# Nanobody substitutions against a Streptomyces hirsutus ANTAR domain-containing protein

Target sequence: MGCAAGPAVDRARGLLMAAHGCDSDTAWLILREASRLSGAPLRTVAAAVTTDADRAGPRPPEEVRKALVTALAHHLRPPRAGTDPKGADPGTPHR

Starting nanobody (VHH): QVQLQESGGGLVQAGGSLRLSCAASGTISNFNLNGWYRQAPGKERELVAGIFRDGSTYYADSVKGRFTISRDNAKNTVYLQMNSLKPEDTAVYYCAVFDVGGGLLSVPPRYWGQGTQVTVSS

Predicted complex (target, then binder):
Amino acid sequence: MGCAAGPAVDRARGLLMAAHGCDSDTAWLILREASRLSGAPLRTVAAAVTTDADRAGPRPPEEVRKALVTALAHHLRPPRAGTDPKGADPGTPHR
Amino acid sequence: QVQLQESGGGLVQAGGSLRLSCAASGTISNFNLNGWYRQAPGKERELVAGIFRDGSTYYADSVKGRFTISRDNAKNTVYLQMNSLKPEDTAVYYCAVFDVGGGLLSVPPRYWGQGTQVTVSS
Repeated sequence: MGCAAGPAVDRARGLLMAAHGCDSDTAWLILREASRLSGAPLRTVAAAVTTDADRAGPRPPEEVRKALVTALAHHLRPPRAGTDPKGADPGTPHR
Repeated sequence: QVQLQESGGGLVQAGGSLRLSCAASGTISNFNLNGWYRQAPGKERELVAGIFRDGSTYYADSVKGRFTISRDNAKNTVYLQMNSLKPEDTAVYYCAVFDVGGGLLSVPPRYWGQGTQVTVSS
């Protein structure tokens, strides 16, 4: 159940959904997991996502950034093993 | 451009230990997470453990106290020490690198090993 958590959390969820292609529940789980791992309030974790995207503000604390990276790794499904070593698929490889 | 080579898997009896290694080559930013995933037959791939270059770690609840992840930055190698192994730990274990140098909104995991089989017999 996604409770209304305020504008900062809603914005961060939208940014995660847009950037990573995950659904709203997954974006919520990422923020909650990052809050749990870092010990920071959910609003602080959400602000770190927005601040990172803005690139104009101060860097978020390293503990919060690590928690977010870990939560992304935990909740986003990785691509299949042995994929493109360049880190990008430049064409239409699937025929 | 990162290549990952896992080793150390095998067949072991319940209660035994194995140590997995993941050697990385290629260019990675200074901010990255090395993770170990596992995938059992018919199950989704799950993140088991992760370590950042500064040594901070993550463990899934199912392995806490039994598995230890560590990193040798000089050799660019990450280890997963697996103790008190259970049949439920049977899976293919994959090393992965999540290079997050571009930021939280540009972090696709792109580097991934071939996997190493761990089989724990009862």

The site was largely helical. In the starting model, the binder's CDR1 and CDR2 lay against the target stretch from R65 to H74, while CDR3 reached target L15, L16, A19, H20 and D52. Numbering is sequential along each chain and follows no antibody scheme. All structures and binding effects here were inferred by computation, not observed.

## CDR3 and the contacts along the K66 helix

The P109T form of the binder was predicted to grip the target more tightly than the start. Neither residue at this CDR3 position made steady contact, but the pose shifted. Binder F98 gained target V69 and L72, binder L33 moved from target V69 to T70, and binder E44 lost its salt bridge to target R77. Removing proline may have let the loop settle differently. This mutant became the running best.

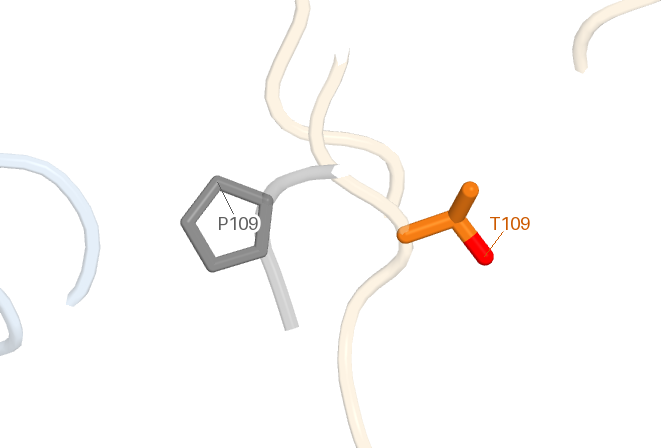
P109T, with the old binder laid onto the new pose and the old side chain gray and the new orange; target residues, blue in these close-ups, are too distant to be drawn. In every panel, a dashed line is a polar contact in that particular model; a bond that most other predictions lack is treated as absent in the text.

What F52V/F98Y did to predicted binding was weaken it greatly. Binder F52 had rested against target K66 and V69, and binder F98 against V69, L72 and A73. The mutant could not be placed reliably. A hydroxyl might suit F98's nonpolar patch poorly, but neither substitution was tested alone.

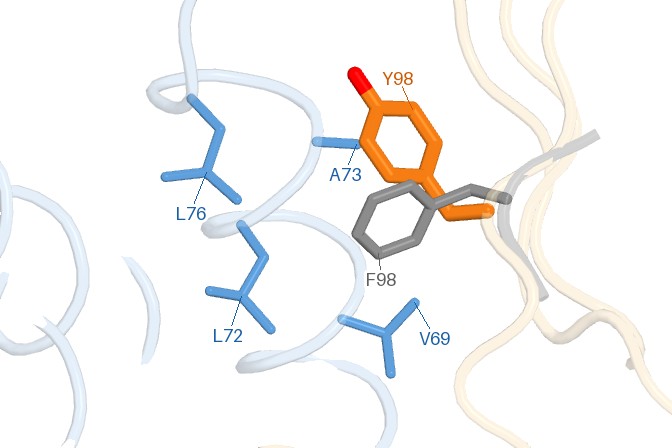
F98Y beside target V69, L72, A73 and L76.

The N30R/F52T variant was expected to bind more tightly than the running best. Binder position 30 made no steady contact before or after, while the smaller T52 kept target K66 and released V69. Binder N32 picked up V69 and Y58 gained a hydrogen bond to target E33, though F31 and L33 lost contacts. The credit could not be divided, and both substitutions joined P109T in the running best.

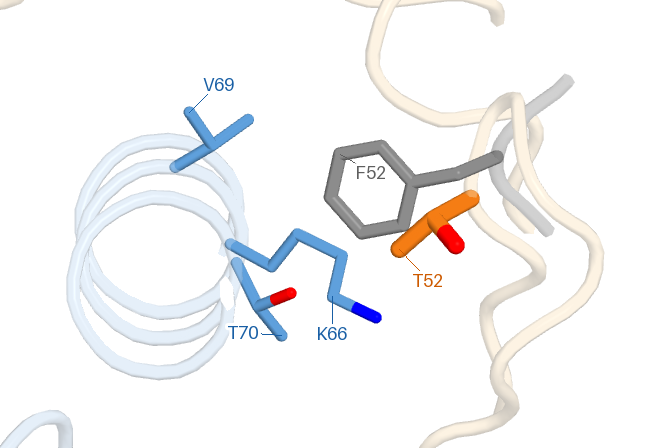
F52T beside target K66, V69 and T70.

For Y58F, the computed call was that binding went sharply down. In CDR2, Y58 had hydrogen-bonded to target E33 and leaned on L37 and T70. Phenylalanine kept only T70, and the pose shifted, bringing binder R110 against target R77 and P79. The hydroxyl probably helped hold the ring in place.

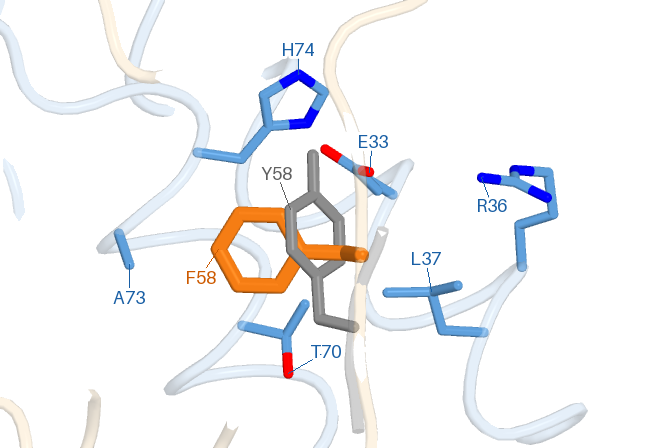
Y58F among target E33, R36, L37, T70 and H74.

Against the target, L104I made for a worse binder in the model. Isoleucine kept this CDR3 residue's backbone hydrogen bonds to target H20 and D52 and its packing against D52 and L68, but lost L72. Binder Y58 also switched its hydrogen bond from target E33 to H74. Branching nearer the backbone seemed to fit less well.

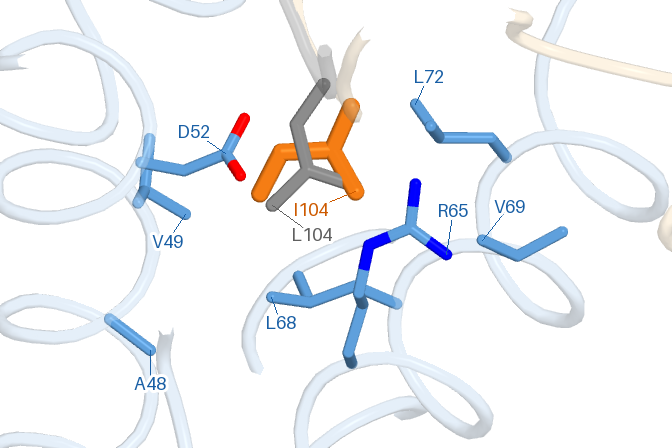
L104I among target V49, D52, L68 and L72.

The D54Q/F98M form was predicted to grip the target far less tightly, and no dependable pose emerged. It removed both binder D54's salt bridge to target K66 and the aromatic ring lying on target V69, L72 and A73. Either loss could have mattered.

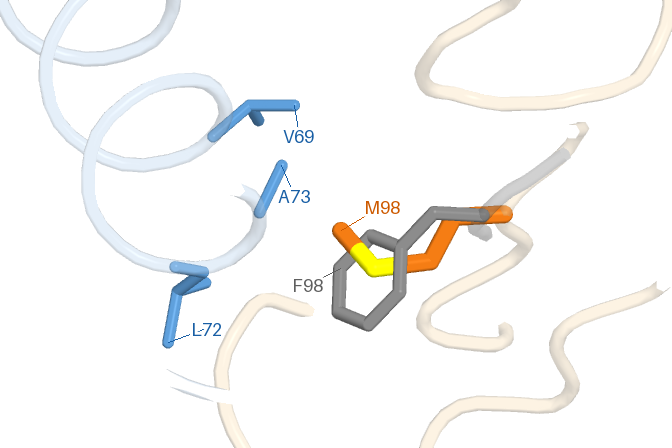
F98M beside target V69, L72 and A73.

D54N on its own greatly weakened predicted binding and left the pose uncertain. Asparagine is close to aspartate in size but neutral. As with the glutamine mutant, this suggested that the binder needed a negative charge opposite target K66.

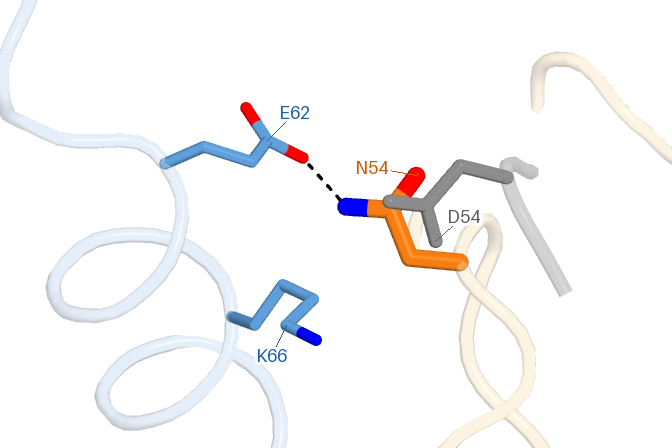
D54N near target E62 and K66.

## CDR3 between the helices and the L76 loop

The G103S/R110Y variant was expected to bind about as well as the running best. Binder G103 had only grazed target D52 and R65, whereas serine hydrogen-bonded to D52. Binder R110 had hydrogen-bonded to the backbone of target L76, whereas tyrosine lay against P78 and P79. Elsewhere, binder L33 and L47 gained target A73, and Y58 bonded to H74. The new contacts brought no net benefit, and neither substitution was kept.

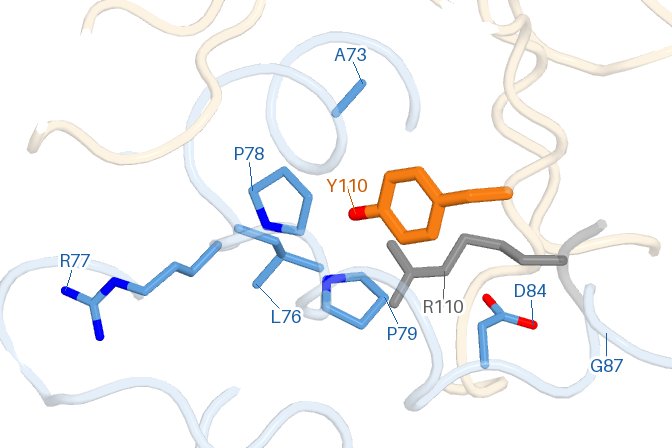
R110Y beside target L76, R77, P78 and P79.

The call for L104H/R110S was a steep drop in predicted binding, with no trustworthy pose. Polar histidine replaced the leucine that met target L68 and L72, and serine was probably too short to make arginine's bond to target L76. Their separate effects were unresolved.

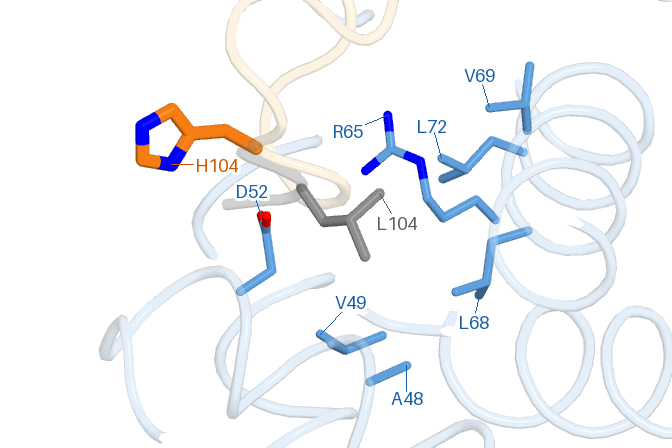
L104H among target V49, D52, L68 and L72.

L104S/L105V made for a much worse binder in the model, which found no convincing placement. Binder L104 had contacted target D52, L68 and L72, and L105 had covered target L15, L16 and A19. Shortening both probably left these mostly nonpolar surfaces underfilled.

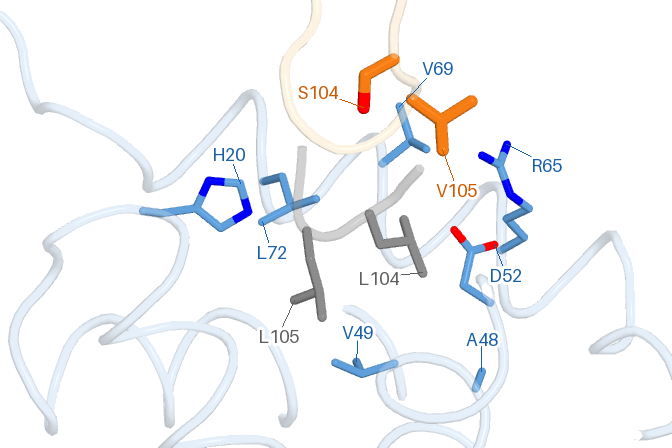
L104S/L105V laid onto the earlier design's pose, near target H20, V49, D52 and L72.

The R110E form was predicted to hold the target far less tightly and gave no reliable pose. Arginine can donate a hydrogen bond to a backbone carbonyl, as it presumably did at target L76. Glutamate cannot, and it also reversed the charge.

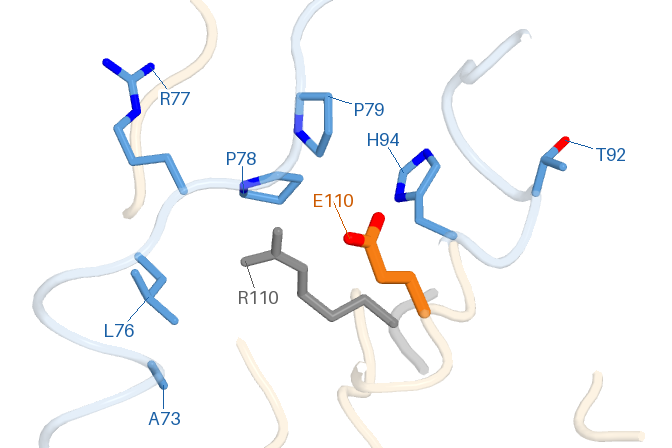
R110E near target L76, R77, P78 and P79.

What L105K did to computed binding was weaken it severely, leaving the binder without a settled position. The leucine had sat on target L15, L16 and A19, where burying a charged amine would likely be costly.

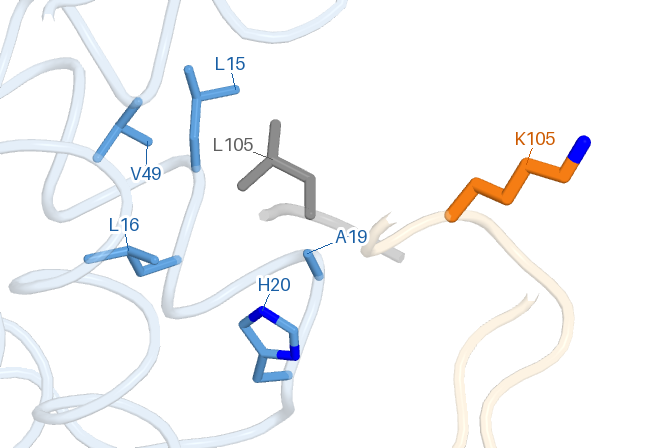
L105K laid onto the earlier design's pose, beside target L15, L16, A19 and H20.

The V100D/R110D variant was expected to bind far less tightly than the running best, and its pose was unresolved. Binder V100 had only brushed target R65, V69 and L72. The pair put a charge near that partly nonpolar surface and removed the arginine bonded to target L76. Given R110E, the second change may have been enough.

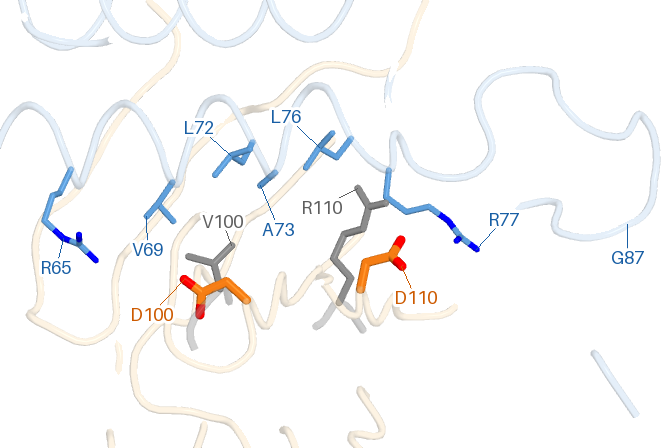
V100D/R110D near target R65, V69, L72, L76 and R77.

## CDR1 beside H74

For L33Y, the predicted call was binding sharply down. Binder L33 had made only glancing contact with target T70 and A73. Tyrosine pressed against A73 and H74 and hydrogen-bonded to H74, which binder Y58 now also touched. However, binder S56 lost its bond to target K66, and Y58 lost target E33 and L37. The larger ring apparently gained its contacts at CDR2's expense.

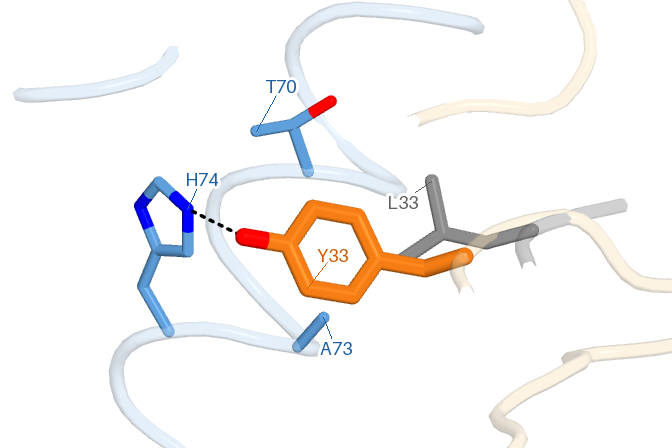
L33Y beside target T70, A73 and H74.

## The CDR3 tip and base

R110T made for a much worse binder by prediction. Threonine touched target P78 in a shifted pose but lacked the hydrogen bond to the L76 backbone. Its small surface probably could not compensate as tyrosine's ring may have done.

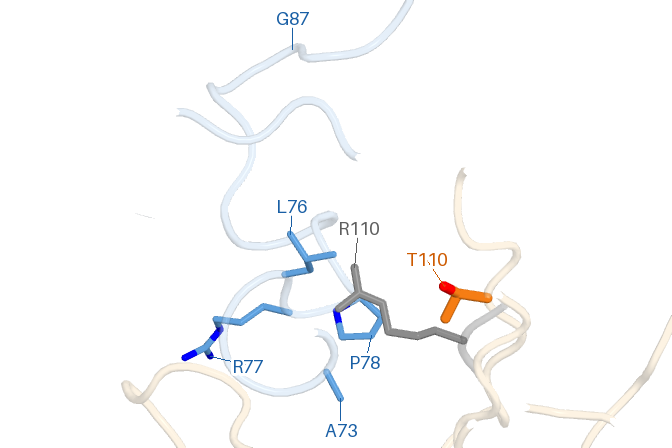
R110T near target L76, R77 and P78.

The L104Y/S106F form was modelled as gripping far less tightly, with no credible pose. Binder L104 had fitted against target D52, L68 and L72, while S106 had hardly reached target H20. The aromatic rings may have crowded the loop, though neither could be blamed alone.

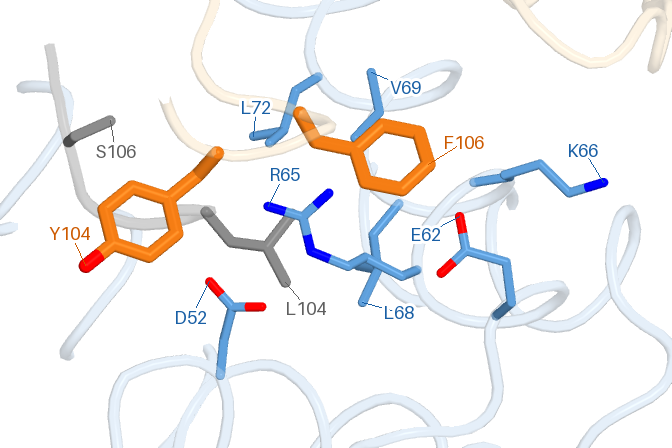
L104Y/S106F laid onto the earlier design's pose, near target D52, R65, L68 and L72.

G103A greatly weakened predicted binding, and the mutant could not be placed with confidence. The glycine's faint contacts with target D52 and R65 did not explain this. Since serine had been tolerated alongside R110Y, glycine was not strictly required. Serine's bond to D52 may have offset a cost that alanine could not.

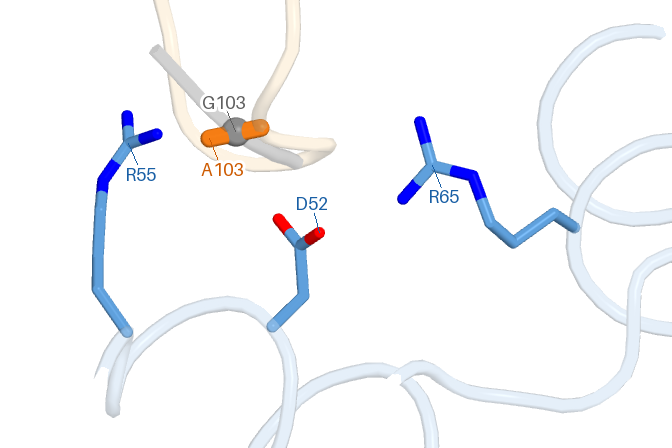
G103A near target D52, R55 and R65.

The R110K variant was expected to bind far less tightly than the running best. Lysine kept the positive charge but only skimmed target L76 and R77, losing the backbone hydrogen bond. Charge alone therefore seemed insufficient, and arginine's reach and guanidinium group probably mattered.

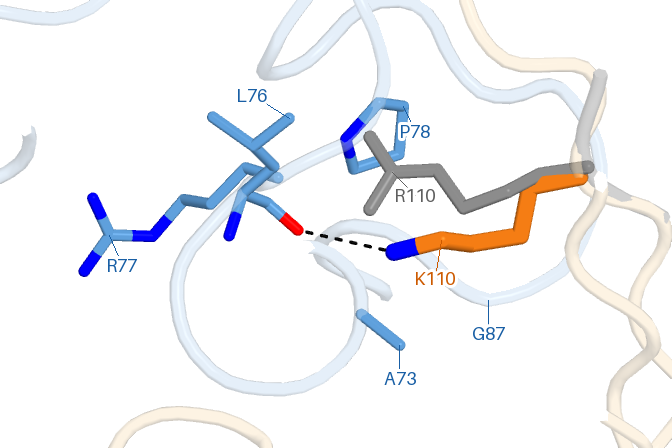
R110K near target L76, R77 and P78.

## The resulting interface

The best design overall was N30R/F52T/P109T. It was predicted to bind better than the start, with a moderately confident interface.

Final sequence: QVQLQESGGGLVQAGGSLRLSCAASGTISRFNLNGWYRQAPGKERELVAGITRDGSTYYADSVKGRFTISRDNAKNTVYLQMNSLKPEDTAVYYCAVFDVGGGLLSVPTRYWGQGTQVTVSS

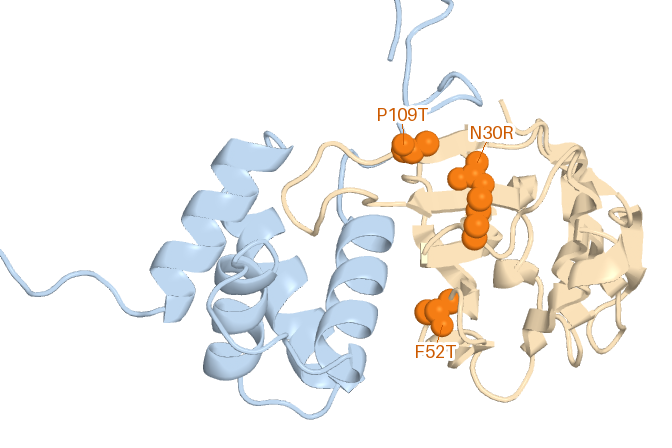
The final complex, with the target pale blue, the binder pale orange and the side chains that differ from the start as orange spheres.

In CDR3, the predictions favored leucine at 104, against target L68 and L72 with backbone bonds to H20 and D52, and leucine at 105, over target L15, L16 and A19. They also favored arginine at 110 for the target L76 backbone, and threonine over proline at 109. Binder F98 covered target V69, L72 and A73, although its replacements were tested only in pairs.

In CDR2, the predictions favored an acidic D54 opposite target K66 and a tyrosine at 58, with its hydroxyl toward target E33 and its ring on L37 and T70. Threonine at 52 was favored only as part of a pair with R30.

The changes to avoid, by these predictions, were neutralizing binder D54, removing Y58's hydroxyl, reshaping L104, charging L105, putting tyrosine at 33 or alanine at 103, and replacing R110 with lysine or a small or acidic residue. Even conservative substitutions were costly in the models, and new contacts did not help when established ones were lost.